User: The target is ribosome maturation factor RimM: MTPTQNVPEDRIQIGQLRSAYGLNGWLWVYSNTEPMSNMFDYLPWFIETKAGWQTVDVKRWKPHGKGLVVSLKNVSDRNAAESLIGSTIWVAKSQLPKTDVDEYYWSDLKGLTVLGLDEEEQEVNLGQIHELFETGANDVMVVRATADSVDAEERMIPWHKDVVQRVDLEAGRIYVNWGVDY

The starting minibinder is: QRRRRRRRRFRRRIKLLEKFLRDAIEALRRLRRRRRAGGGNSEEERFLARYLRYLLRAYSKVRAEAIEDEIRQ

Structure prediction before any mutation:
């Protein structure tokens, strides 16, 4: 593994290294991706260790029990593996496959300005996405008012194809079919 | 023509809110079953209840506006 000064500013966590597995440098790994093995398609990894950021390459991986184990390049014994326990695993957002307009990461959505509709169906600023949460049916965007929004109301807007019309990450905007007086 | 377009718009908005209400109610029922079985947590239930209340308020307001629009006809 290689120390790095060029950690991507625009990055997302995709997992974490857990306990050592065996004597030959393998580690249990927790995956934030779905399916769990997708994390191995997004190489190289940037890991945040106690000694700083490092770039790592995956040599091999396999499912084991209910989890995943990984062998990292240049990590070949248990002492080396143990030094990495607890390190978080990150990739540049540019390493991720592009998704269609209905598939976005929550980290991309937080902070976007939400543009809804007034009674004349004209664009109106509802505030900014503060957080998202799951309901078991659809995700929900909690939208908080800002100094520039139309009012002081907090809104809970469904993340759904019939509501979200367009996401413009470059402009920092999301357009929704949601009325100002909802 | 314009009245029919306006009436159709209210119907779409009501239908959309009814969908999310039904989904939230069902999600809350499933969560309560999980909690009786030892899963889930109270924070999830509190948030889902808050979301349901928000949707009900929005739905009631749109229904009232639709009724007022009919009266003005």

Model: Every structure and binding effect discussed here is computed, not measured.

User: Is binding lost with glutamate in place of the binder's Leu17, valine in place of Tyr51 and alanine in place of Val62? Leu17 touches the target's Trp178 and Tyr182, Tyr51 its Thr135, Val140 and Met156, and Val62 its Tyr182.

Model: Yes, predicted binding declines sharply, and no reliable pose emerges. Burying a charge while shrinking two side chains probably undermines the hydrophobic interface. The starting design remains the reference.

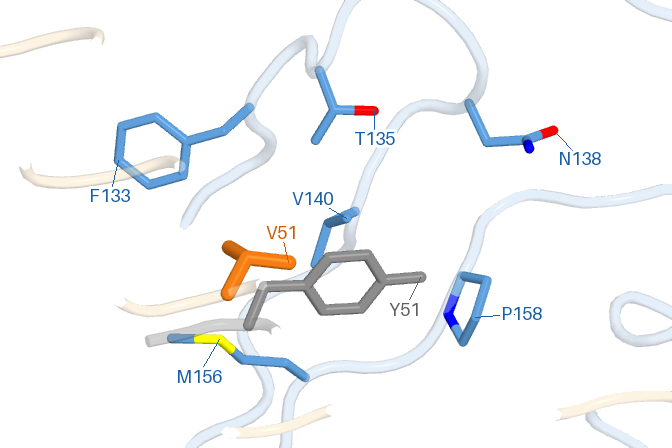
Valine in place of Tyr51 near the target's Thr135, Val140 and Met156, with the old side chain gray, the new orange and target residues blue. These views use one predicted model apiece and draw its polar contacts as dashes; the text follows the consensus of the predictions, so the two can differ.

User: Which way does affinity shift with serine in place of Glu18 and leucine in place of both Ala58 and Glu70? Only Ala58 has a steady contact, the target's Tyr182.

Model: Neither way; predicted affinity is about unchanged. Leu58 also reaches the target's Trp178, so there seems to be room, without evident reward. The reference stays.

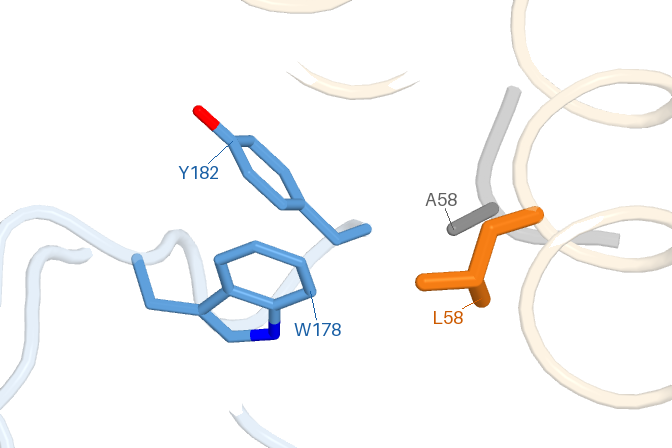
Leucine in place of Ala58 beside the target's Trp178 and Tyr182.

User: What is the impact of methionine in place of Arg13, aspartate in place of Leu17 and tryptophan in place of Phe47? Arg13 meets the target's Tyr182, Leu17 its Trp178 and Tyr182, and Phe47 its Phe133, Val142 and Met156.

Model: Predicted binding strength decreases greatly. The pose shifts, Met13 only grazes the target, and Asp17 has no steady partner. Trp47 adds the target's Glu131, but a carboxylate at 17 probably suits the aromatic patch poorly.

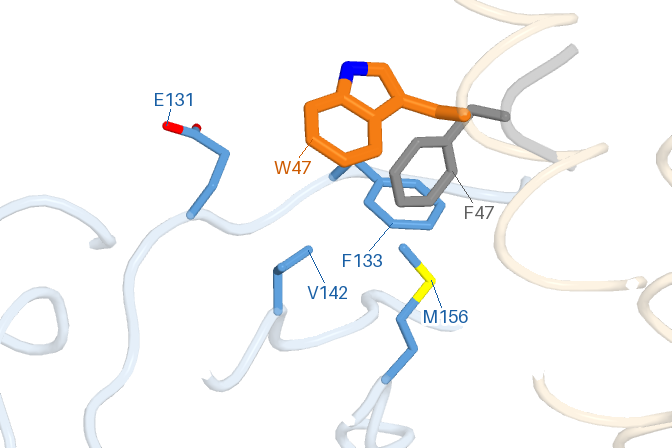
Tryptophan in place of Phe47 among the target's Glu131, Phe133, Val142 and Met156.

User: Are phenylalanine in place of Leu17 and glutamine in place of Glu65 likely to strengthen binding? Leu17 rests against the target's Trp178 and Tyr182, and Glu65 sits near its Glu119 and Asp181.

Model: Yes, predicted binding improves, and this variant becomes the reference. Phe17 keeps both aromatic partners, and the binder's Arg13 gains a hydrogen bond to the target's Asn177. The ring may fit better, and neutral Gln65 may relieve charge repulsion; either could be responsible.

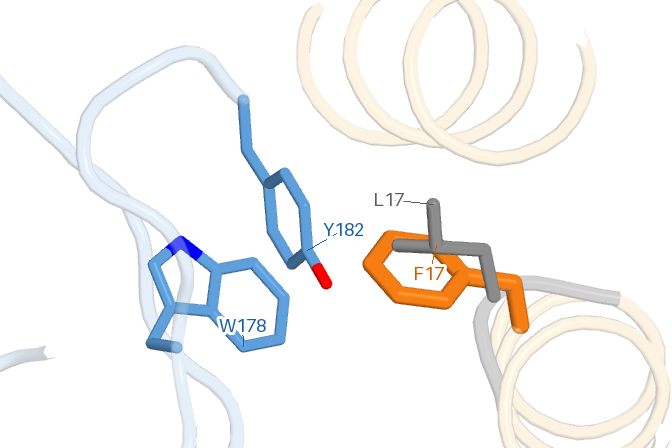
Phenylalanine in place of Leu17 against the target's Trp178 and Tyr182.

User: What happens with glutamine in place of Arg9 and tyrosine in place of Phe20? Arg9 forms a salt bridge with the target's Glu121, and Phe20 contacts its Pro158, His160 and Val163.

Model: Binding likely goes down. The salt bridge disappears, and Tyr20 loses the target's His160. The missing charge or a hydroxyl in a largely nonpolar site could explain it.

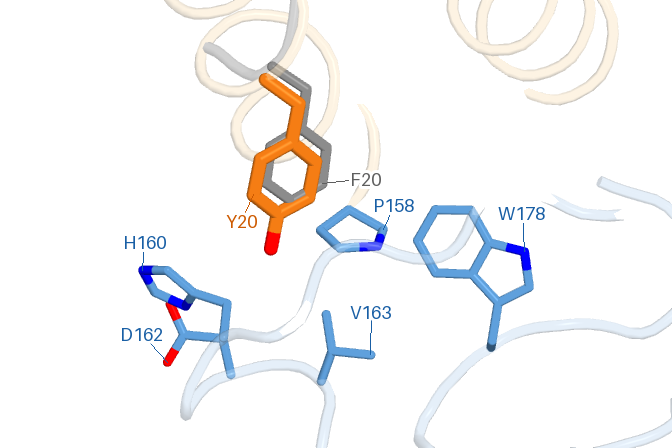
Tyrosine in place of Phe20, with the old binder overlaid, near the target's Pro158, His160 and Val163.

User: Does the binder stick better with serine in place of Asp23, arginine in place of Glu44 and glutamate in place of Leu48? Asp23 touches the target's Ala137, Glu44 its Phe133, and Leu48 its Phe133 and Thr135.

Model: No, binding is predicted to worsen. Glu48 hydrogen-bonds to the backbone of the target's Gly136, but both it and Arg44 leave Phe133, and the binder's Tyr51 loses Thr135. The polar gain probably cannot repay the lost packing.

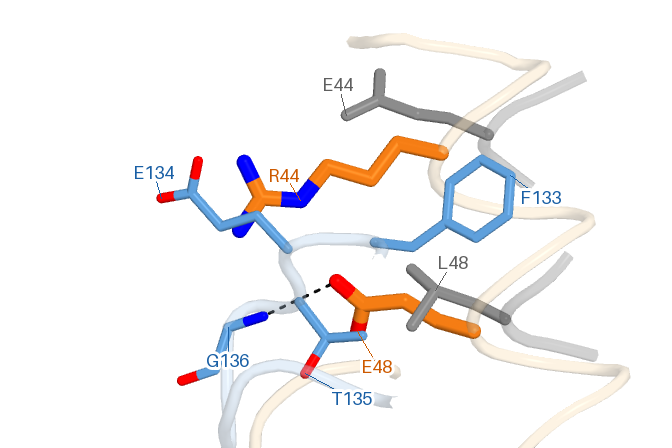
Glutamate in place of Leu48 and arginine in place of Glu44 near the target's Phe133, Thr135 and Gly136.

User: Is binding lost with leucine in place of Tyr54 and glutamate in place of Leu55? Tyr54 lies against the target's Arg155, Met156 and Trp178, hydrogen-bonding to the last, while Leu55 brushes its Pro158.

Model: Yes, predicted binding falls steeply, with no dependable placement. Leucine may fit poorly, or Glu55 may bring charge too near a nonpolar surface.

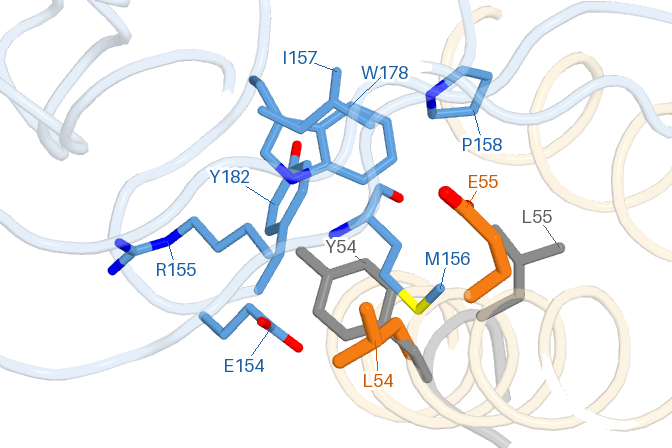
Leucine in place of Tyr54 and glutamate in place of Leu55, overlaid on the reference pose near the target's Met156, Pro158 and Trp178.

User: Which way does affinity move with phenylalanine in place of Arg9, glutamine in place of Asp23 and arginine in place of Tyr51? Arg9 pairs with the target's Glu121, Asp23 touches its Ala137, and Tyr51 covers its Thr135, Val140 and Met156.

Model: Downward; affinity likely drops a long way, and the model cannot settle on a pose. Arginine plausibly suits that hydrophobic patch badly, though losing the salt bridge may contribute.

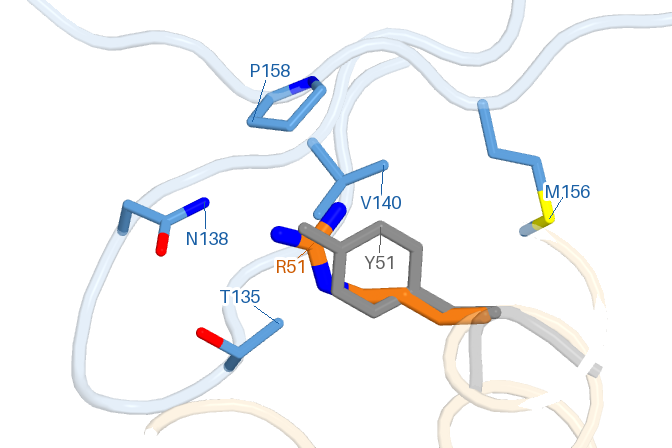
Arginine in place of Tyr51, overlaid on the reference pose near the target's Thr135, Val140 and Met156.

User: What is the impact of tryptophan in place of Phe17, aspartate in place of Tyr54 and methionine in place of Gln65? Phe17 meets the target's Trp178 and Tyr182, Tyr54 its Arg155, Met156 and Trp178, and Gln65 skims its Asp181 and Tyr182.

Model: Predicted binding strength decreases greatly. Trp17 keeps both partners, and Met65 has none. Asp54 hydrogen-bonds to the backbone of the target's Met156 but loses Arg155 and Trp178, suggesting it is too short and polar here.

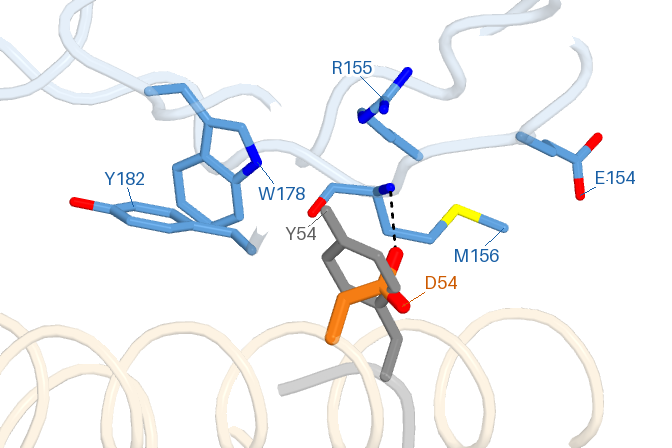
Aspartate in place of Tyr54 near the target's Arg155, Met156 and Trp178.

User: Are tyrosine in place of Phe47, isoleucine in place of Tyr51 and proline in place of Arg57 likely to strengthen binding? Phe47 contacts the target's Phe133 and Met156, Tyr51 its Thr135, Val140 and Met156, and Arg57 grazes its Glu153, Glu154 and Tyr182.

Model: No, they probably weaken it severely; no trustworthy complex is predicted. Proline may disrupt the second helix, and isoleucine may not fill the space tyrosine leaves.

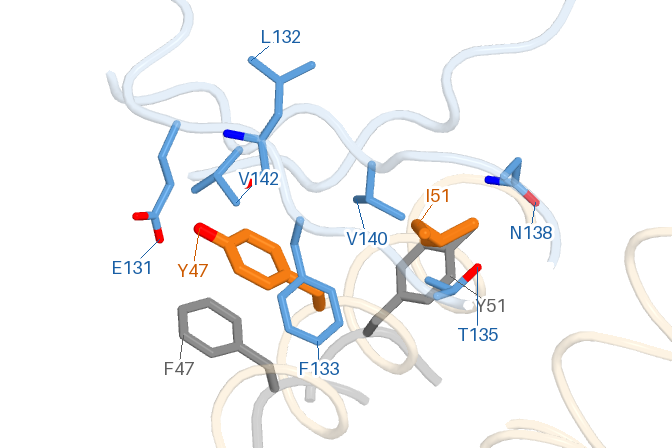
Isoleucine in place of Tyr51 and tyrosine in place of Phe47, overlaid on the reference pose near the target's Phe133, Thr135 and Val140.

User: What happens with isoleucine in place of Phe17, threonine in place of Asp23 and glutamate in place of Phe47? Phe17 touches the target's Trp178 and Tyr182, Asp23 its Ala137, and Phe47 its Phe133 and Met156.

Model: Binding likely goes down. Ile17 loses the target's Trp178, Glu47 loses Met156, and Thr23 makes only glancing contact. New salt bridges from the binder's Arg12 and Arg13 apparently cannot offset the thinner hydrophobic packing.

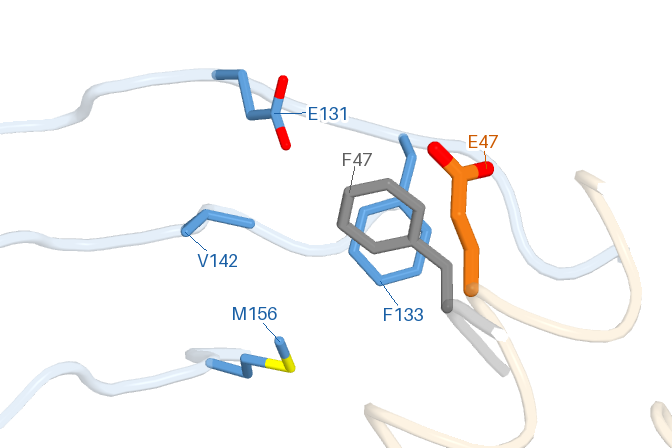
Glutamate in place of Phe47 near the target's Phe133 and Met156.

User: Does the binder stick better with methionine in place of both Phe47 and Tyr54? Both touch the target's Met156, with Phe47 also against its Phe133 and Tyr54 against its Arg155 and Trp178.

Model: No, predicted binding stays roughly where it is, as does the reference. Met47 keeps both partners, while Met54 loses only the target's Trp178, hydrogen bond included. Flexible nonpolar chains seem able to stand in for these rings.

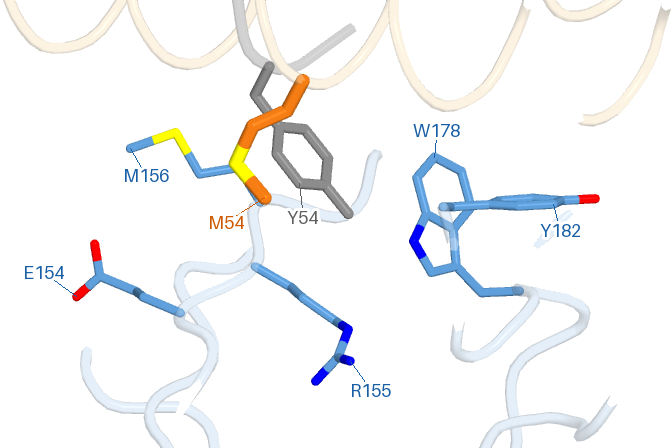
Methionine in place of Tyr54 near the target's Arg155, Met156 and Trp178.

User: Is binding lost with proline in place of Glu44, which touches the target's Phe133, and glutamine in place of Arg57, which skims its Glu153, Glu154 and Tyr182?

Model: No, predicted binding is preserved, and the reference stays. Pro44 still meets the target's Phe133, and Gln57 has no steady contact. Neither original charge seems essential, and proline is probably tolerated this early in the helix.

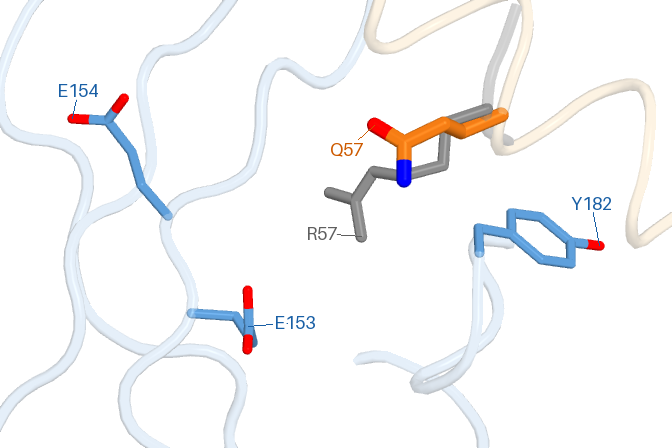
Glutamine in place of Arg57 near the target's Glu153, Glu154 and Tyr182.

User: Which way does affinity shift with proline in place of Leu48 and arginine in place of Tyr51? Leu48 contacts the target's Phe133 and Thr135, and Tyr51 its Thr135, Val140 and Met156.

Model: Downward; affinity likely plunges, and no convincing pose forms. Arg51 again puts charge on a nonpolar patch, and Pro48 may distort the helix.

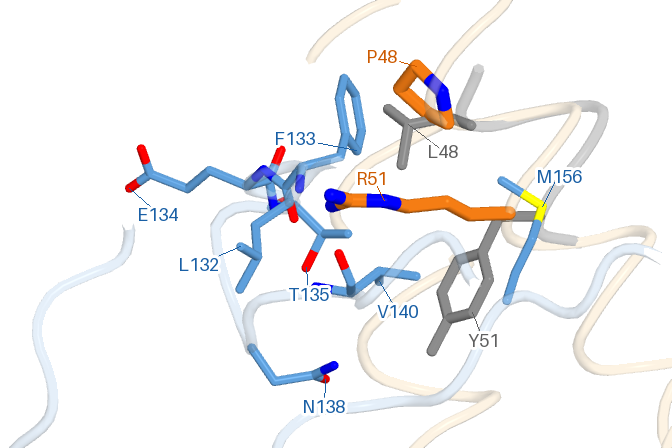
Arginine in place of Tyr51 and proline in place of Leu48, overlaid on the reference pose near the target's Phe133, Thr135 and Val140.

User: What is the impact of glutamate in place of Arg4, tyrosine in place of Glu44 and leucine in place of Phe47? Arg4 has no steady contact, Glu44 touches the target's Phe133, and Phe47 its Phe133 and Met156.

Model: Predicted binding strength increases, making this the reference. Tyr44 hydrogen-bonds to the backbone of the target's Glu134, and Leu47 keeps Phe133. Glu4 has no steady partner, but the binder's neighboring Arg5 gains a salt bridge with the target's Glu34 and contact with Met36. These new anchors may help, though no mutation can be credited alone.

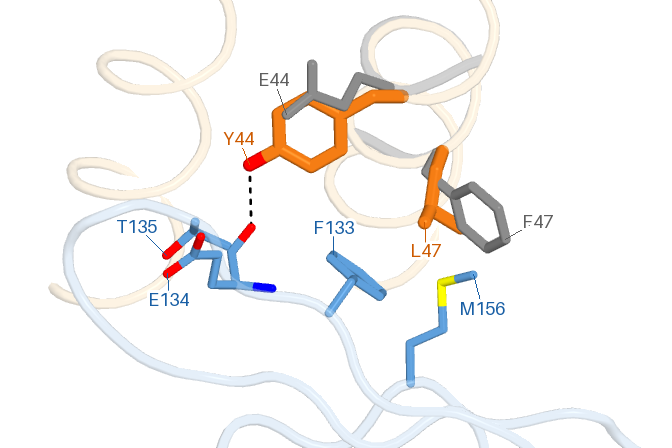
Leucine in place of Phe47 and tyrosine in place of Glu44, with the old binder overlaid, near the target's Phe133 and Glu134.

User: Which design is best overall, and what does this target want?

Model: That last variant, carrying Glu4, Phe17, Tyr44, Leu47 and Gln65, is predicted to bind best: QRRERRRRRFRRRIKLFEKFLRDAIEALRRLRRRRRAGGGNSEYERLLARYLRYLLRAYSKVRAQAIEDEIRQ

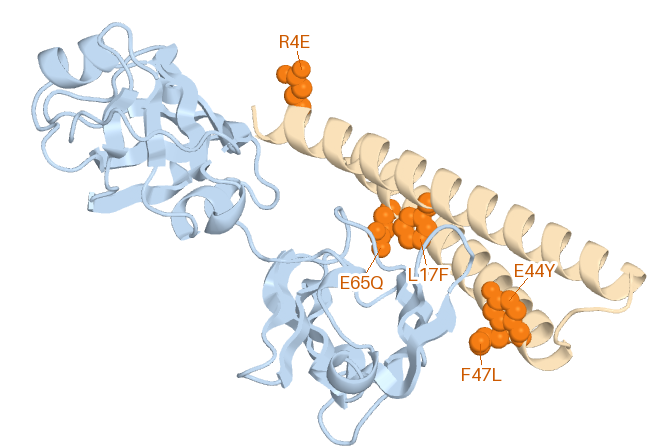
The final complex, with the target pale blue, the binder pale orange and side chains changed from the start as orange spheres.

The predictions favor a hydrophobic core: the binder's Phe17 against the target's Trp178 and Tyr182, Phe20 against its Pro158 and Val163, Leu48 against its Thr135, and Tyr51 over its Val140 and Met156. Every variant replacing Tyr51 fares far worse, though always alongside other mutations. Binder position 47 accepts phenylalanine, methionine or leucine, and 54 accepts tyrosine or methionine.

Around that core, they favor binder arginines at 5 and 9 facing the target's Glu34 and Glu121, a hydrogen-bonding tyrosine at 44 and a neutral residue at 65. They disfavor charges at 17, 47, 48, 51, 54 and 55, and prolines well inside the second helix, although these lessons all come from combined mutations.